Interviewer: The starting design is a 72-residue minibinder against formamidopyrimidine-DNA glycosylase from Bacillales.

The target sequence is: MHELPELDNYRALLAEQFAGALITGVEITNVKAFQASEEEIQRDVVGKVLWFVERRGLHLLLHLDNGKRLLLRLGQGAYLYKGSEEDRPDRAAQVKLHFGEIVLYCVGLKSDDLQLLKVLEVEEKLGRFGYDALDKRLTIDRFIAAFAKKRSSIKTALMDQNVISGIGTVYSDEICYAAGLRPDAKIPVFERATWERLYEAMHKILKEAISHGGAGEQPFAAGDALTGGQRNLFQVYDREGQACPQCGGLIEKIEVSGRKAFVCSDCQKDQ

The starting binder is: GFYDGLTPEEREIAAKYKDELEAKMAKAFTNGDYRELARLADEAEKSPALAAIFAEVMTMLLAERKRRKRRR

This is the structural model for those sequences.
Amino acid sequence: MHELPELDNYRALLAEQFAGALITGVEITNVKAFQASEEEIQRDVVGKVLWFVERRGLHLLLHLDNGKRLLLRLGQGAYLYKGSEEDRPDRAAQVKLHFGEIVLYCVGLKSDDLQLLKVLEVEEKLGRFGYDALDKRLTIDRFIAAFAKKRSSIKTALMDQNVISGIGTVYSDEICYAAGLRPDAKIPVFERATWERLYEAMHKILKEAISHGGAGEQPFAAGDALTGGQRNLFQVYDREGQACPQCGGLIEKIEVSGRKAFVCSDCQKDQ
Amino acid sequence: GFYDGLTPEEREIAAKYKDELEAKMAKAFTNGDYRELARLADEAEKSPALAAIFAEVMTMLLAERKRRKRRR
């Protein structure tokens, strides 16, 4: 699953390497992944310039020079690869975007993971998202206010894109660990000091993950040494039975509202 | 010209907002504030005049970034 750091890594790479580039072709080998008609593709995608790339929650938006957007979701096992006809990813792509000789391979796309949308359609799909977790306008007071009516576990609320956008199952665990807070801790008992630790942990963990290129398992291009650097730096996620980096206690797997969570019960408290 | 093909109402809208939109776009683009740039793009879709301004400014900003990258 790609979360804020992984998608921001892609946003930055796409912006650096594709902004201002002309789309010269589109190949679709699985029509379920991108269901735009051939007419729509030729009219609205081919011949258009990629203006800029935005991350909104757990999606990327590729803004085209005709006011249309390509909405991209990258689920489990999906990845993007910048290559050519001679330099290809290790798995077959469902969609390829051609920028002259350069090809952006979209690998592992599921149904409707790429969509061609108008402004109103984007708003329909994404308009209810809360503040992005790294939005400069998200002050500590606004952060606390976003959770004001939540009575659930903190992990469940952190993963709710309508509360704060960009956090999923991996980084909710890492953020909770950094804050010394159990992922199953119940929000109604939290004092301001708990929220302050959580807010600070959220910024620290997400920014560090971005600086290490996120946790993607595949490089973005030949010679890419950045993408995926975070994978070996997780403190608690997917480390059941291993020693906690801070205290040496055992990391355990628990269930929070039907989702797996990783926790050190010696370090992480209910508040 | 830029205003060719616009109705009188569209020209008035374009004139009123042109300098403001250009300044906001340049600030958002330079700062990497792509959420704000997207908001400005969404607003520009409300009229052909605003869309034309947005397109002209985006073209200028991308060309400037390309020149700066070549000098580095």

How does it sit?

Designer: Its second and third helices lie across a target strand carrying W51, F52 and E54. Binder Y34, L37, A38, F54, A55, M58 and L62 cover that patch. On the flanks, binder D42 pairs with target R69, while binder R65 and K69 reach the target helix around E16. Every structure and outcome here is a computational prediction, not a measurement.

Interviewer: Does the R35G variant show enhanced affinity over the start, our first template?

Designer: Binder R35, in helix 2, forms a salt bridge with target E54 but also rests against the positive target R56. Predicted affinity is comparable, so the template stays. Glycine makes no lasting contact, and losing an attraction along with a repulsion may even out.

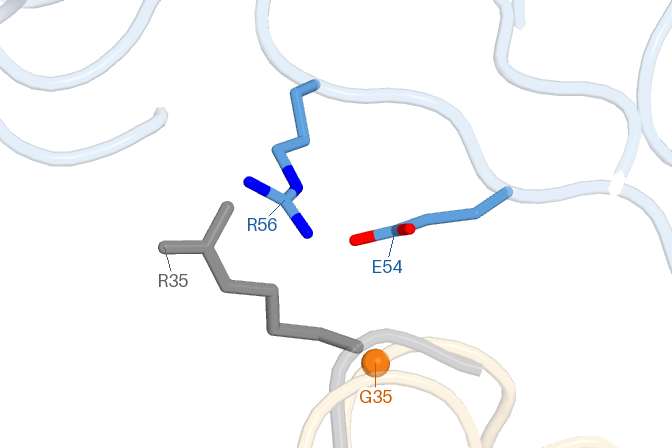
R35G beside target E54 and R56, with the old side chain in gray, the new residue in orange and the target's residues in blue. The close-ups each come from a single predicted structure, whose polar contacts are dashed; the text goes by what most predictions agree on, which may be fewer bonds.

Interviewer: If we introduce L37V, should we expect the binder to improve?

Designer: Binder L37, in helix 2, leans on target F52. Expect a decline, so leucine stays. Valine still touches F52, but binder F54 no longer does, and binder K69 loses its salt bridge to target E16. The shorter side chain may change how the helices settle.

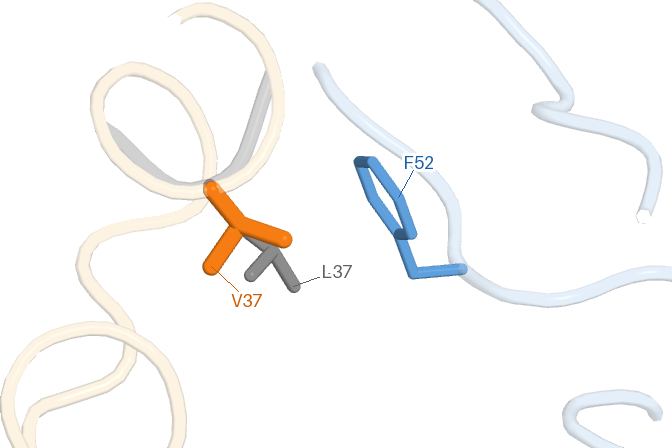
L37V beside target F52.

Interviewer: Tell me whether A38G affects binding.

Designer: Binder A38, also in helix 2, sits against target F52 and E54. It seems to: predicted binding improves, and A38G becomes the template. Glycine only grazes target F52, E54, H63 and R69. Perhaps removing the methyl group relieves crowding against the strand.

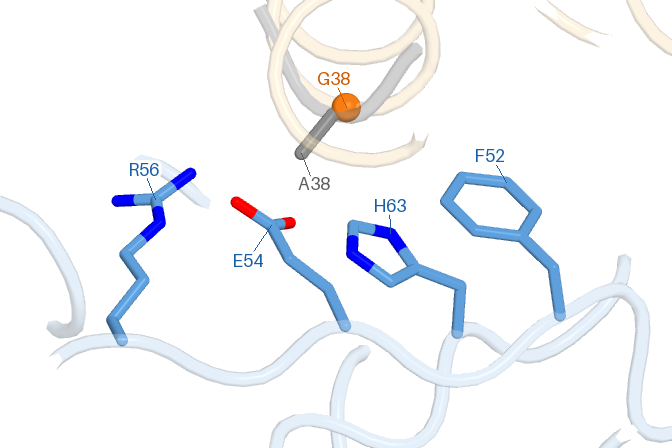
A38G with target F52, E54, R56 and H63.

Interviewer: Does L62F leave binding unchanged?

Designer: Binder L62, in helix 3, nestles against target A19, G20 and W51. No, modelled binding goes down, and the mutation is dropped. Phenylalanine meets the same residues, but binder R65 loses its hydrogen bond to the target's A15 backbone and its salt bridge to E16. Binder K69 also lets go of the E16 backbone. The bulky ring may nudge this end of the helix away.

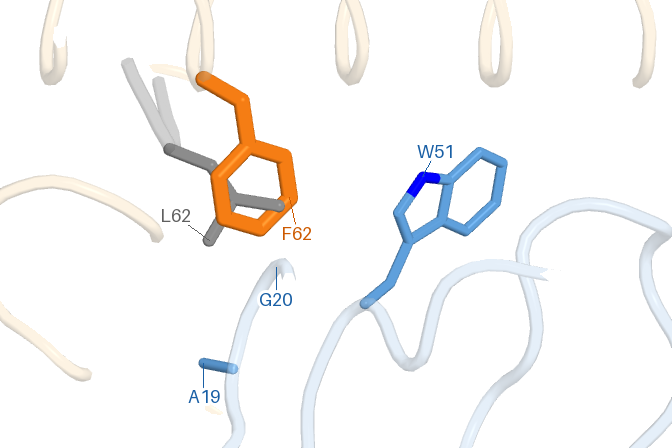
L62F with target A19, G20 and W51.

Interviewer: Does M58A enhance affinity over the template?

Designer: Binder M58, in helix 3, lies across target W51 and F52. No, predicted affinity is greatly diminished, so methionine stays. No reliable binding arrangement emerges. Alanine probably leaves a gap over the two aromatic rings.

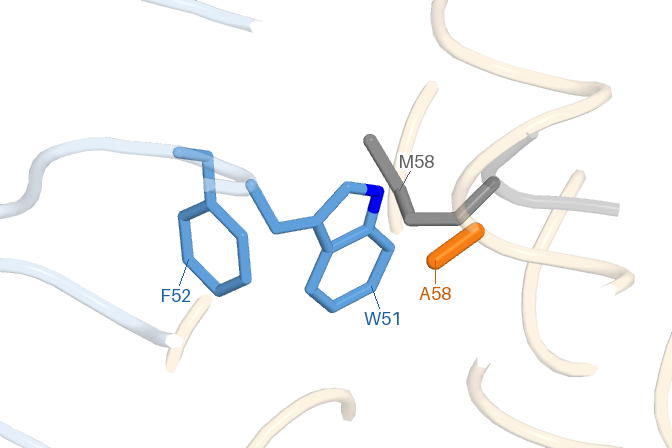
M58A beside target W51 and F52.

Interviewer: Should we expect an improvement from L62I?

Designer: This replaces the binder leucine touching target A19, G20 and W51 again. Expect no meaningful change, and the template stands. Isoleucine keeps G20 and W51 but not A19, and binder R65 loses the same two interactions as with phenylalanine. However, binder K66 now touches target G20 and hydrogen-bonds to its backbone, which may compensate.

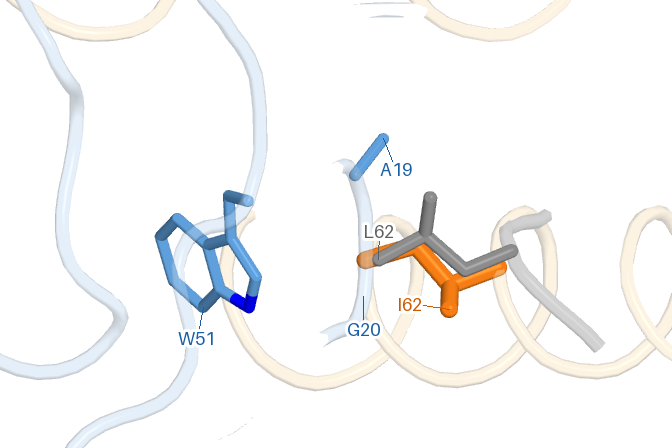
L62I with target A19, G20 and W51.

Interviewer: Does L37Y affect how the binder binds?

Designer: Binder L37 is the leucine on target F52. It seems to: predicted binding weakens sharply, and we keep leucine. The binder adopts a different pose, with tyrosine hydrogen-bonding to target W51 and lying against W51 and G67. The ring probably cannot fit the original space, so the new hydrogen bond comes at the cost of the wider fit.

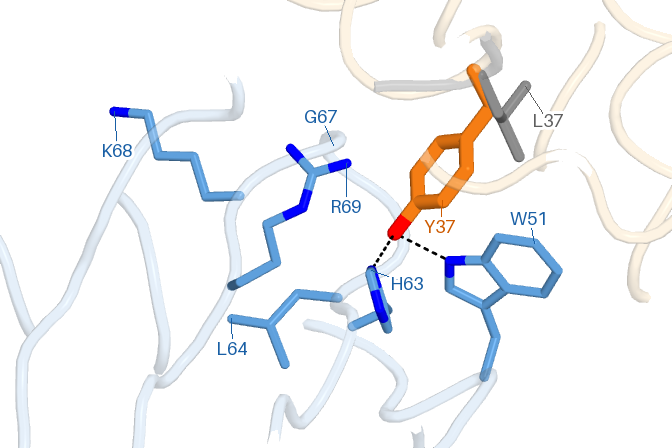
L37Y with target W51, H63, G67 and R69, the template binder overlaid on the variant's pose.

Interviewer: Is binding unchanged with M58L?

Designer: Binder M58 spans target W51 and F52. No, computed binding goes down steeply, and the template is retained. The variant has no dependable pose. Since alanine fares badly too, hydrophobicity alone seems insufficient, and the site may need methionine's long, flexible, unbranched chain.

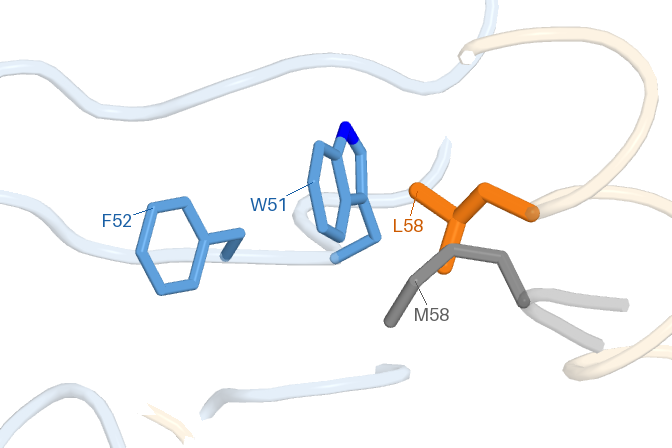
M58L beside target W51 and F52.

Interviewer: Does the R35A variant show enhanced affinity?

Designer: In this template, binder R35 sits near two other positive charges, target R56 and R137, with no salt bridge. Yes, predicted affinity is enhanced, making R35A/A38G the template. Alanine just brushes target E54. Binder D33 gains a salt bridge to target K136, while binder R39 comes up against target R137.

Relief of repulsion is plausible. Glycine also removes the charge, but it favors helices less, and in its trial arginine has a salt bridge to lose. Either difference could matter.

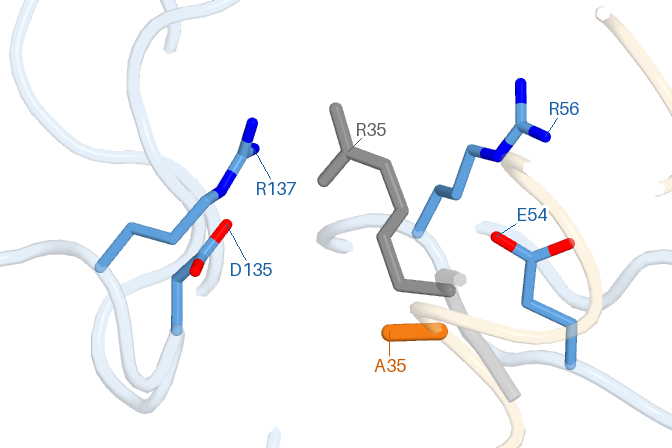
R35A with target E54, R56, D135 and R137.

Interviewer: If we introduce N31E, should the binder improve?

Designer: Binder N31, in helix 1, has no consistent contact with the target. No meaningful change is expected, so asparagine stays. Glutamate finds no partner either, presumably because it lies too far from the interface.

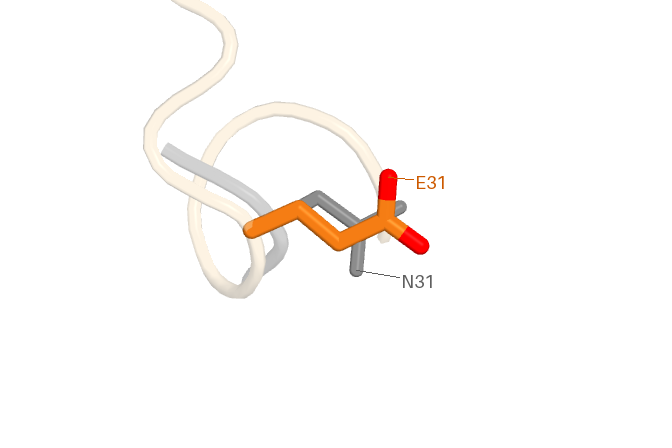
N31E, with no target residue near enough to be drawn.

Interviewer: Tell me whether Y34E affects binding.

Designer: Binder Y34, in helix 2, rests on target F52. It appears to: modelled binding weakens greatly, and tyrosine is kept. The variant cannot be placed on the target with confidence. Glutamate likely removes aromatic packing and puts a charge beside a nonpolar surface.

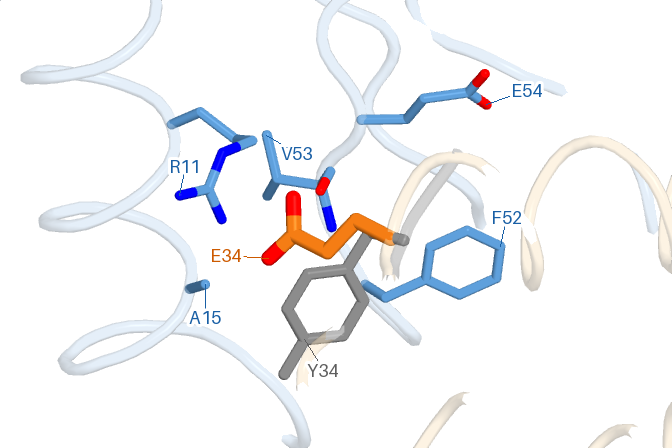
Y34E overlaid on the template's pose, with target R11, A15, F52, V53 and E54.

Interviewer: Does L37F leave binding unchanged?

Designer: The template still has binder L37 against target F52. No, predicted binding falls a long way, so the mutation is set aside. The pose shifts, and phenylalanine meets target W51 instead. With valine worse and both aromatics much worse, this position appears to select for leucine's size and shape.

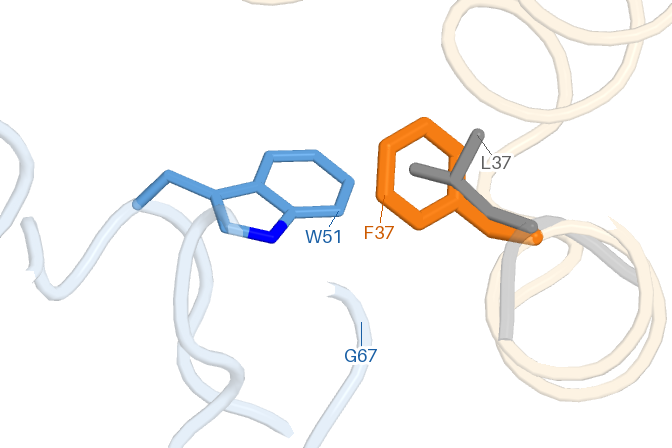
L37F with target W51 and G67, the template binder overlaid on the variant's pose.

Interviewer: Does A55V give higher affinity than the template?

Designer: Binder A55, in helix 3, touches target W51. No, computed affinity is much diminished, and alanine stays. Valine touches W51 too, so the contacts don't explain the drop. Branching next to the backbone may be awkward in this helix.

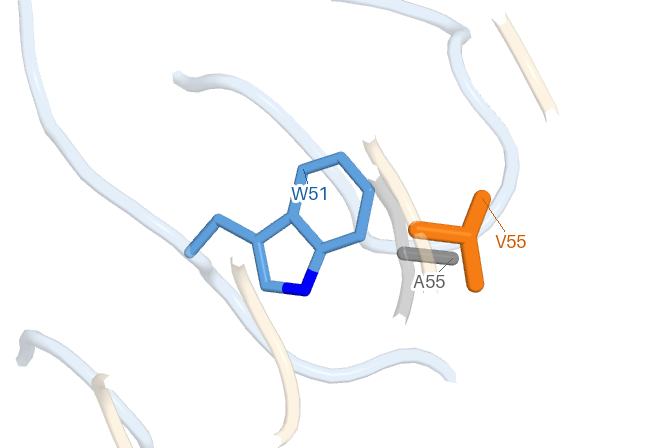
A55V beside target W51.

Interviewer: Should we expect D42S to improve the binder?

Designer: Binder D42, in helix 2, now forms salt bridges with both target R56 and R69 and contacts target V119. No, expect a large decline, so aspartate remains. The prediction offers no trustworthy pose. Neutral serine cannot replace those charge pairs, which probably anchor the helix.

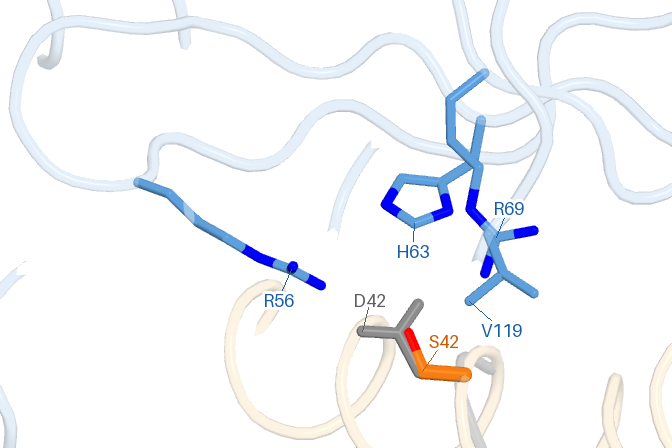
D42S overlaid on the template's pose, with target R56, H63, R69 and V119.

Interviewer: Does A55R affect binding?

Designer: Binder A55 is the alanine against target W51. It doesn't appear to in the prediction, and the template holds. Arginine keeps that contact and hydrogen-bonds to the backbone of target D65. Size alone therefore seems not to be valine's problem, since arginine is larger but slender near the backbone and able to bend away.

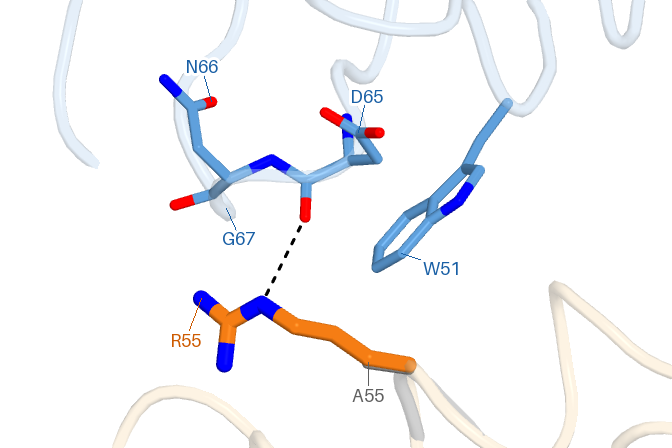
A55R with target W51, D65, N66 and G67.

Interviewer: Does R39W leave binding unchanged?

Designer: Binder R39, in helix 2, presses against target R137, positive beside positive. No, predicted binding goes up, and R39W joins the template. Tryptophan only skims target R56, but binder A41 gains contact with target F52, and binder K46 forms a salt bridge with target E123. The benefit may come more from removing repulsion than from the ring itself, though no trial separates the two.

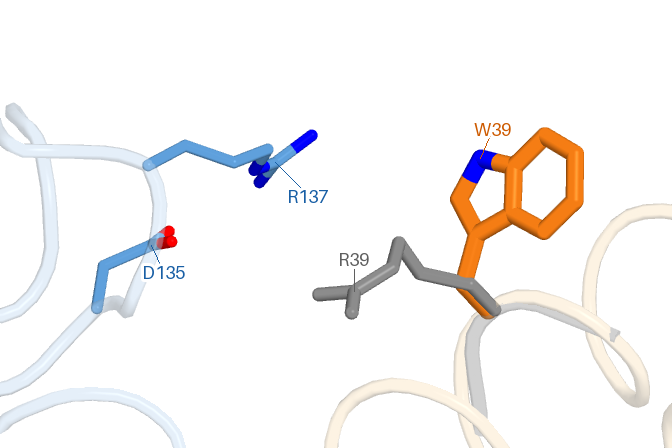
R39W with target D135 and R137.

Interviewer: Which design is best overall?

Designer: R35A/A38G/R39W, which has a confidently modelled interface and is predicted to bind far better than the start.

Its sequence is: GFYDGLTPEEREIAAKYKDELEAKMAKAFTNGDYAELGWLADEAEKSPALAAIFAEVMTMLLAERKRRKRRR

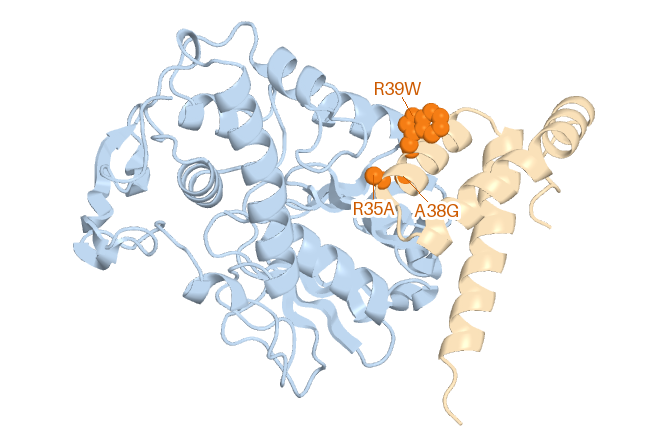
The whole final complex, with the target pale blue, the binder pale orange and the side chains changed in R35A/A38G/R39W as orange spheres.

Interviewer: So what does this target want from a binder?

Designer: The predictions favor a closely fitted nonpolar cover over target W51 and F52. On the binder, that means tyrosine at 34, leucine at 37 and methionine at 58, supported by A41 and F54, which no trial varies. Position 55 accepts alanine or arginine, and 62 accepts leucine or isoleucine.

Around that core, they favor complementary charges, notably binder D42 against target R56 and R69. The modelled interface also pairs binder D33 with target K136, binder K46 with target E123, and binder R65 and K69 with target E16. Along helix 2, the preference is for alanine at 35, glycine at 38 and an uncharged residue, here tryptophan, at 39.

They argue against binder arginines facing target R56 and R137, valine or aromatics at 37, alanine or leucine at 58, valine at 55 and phenylalanine at 62. They also strongly disfavor trading the ring at 34 for an acid, or giving up the acid at 42.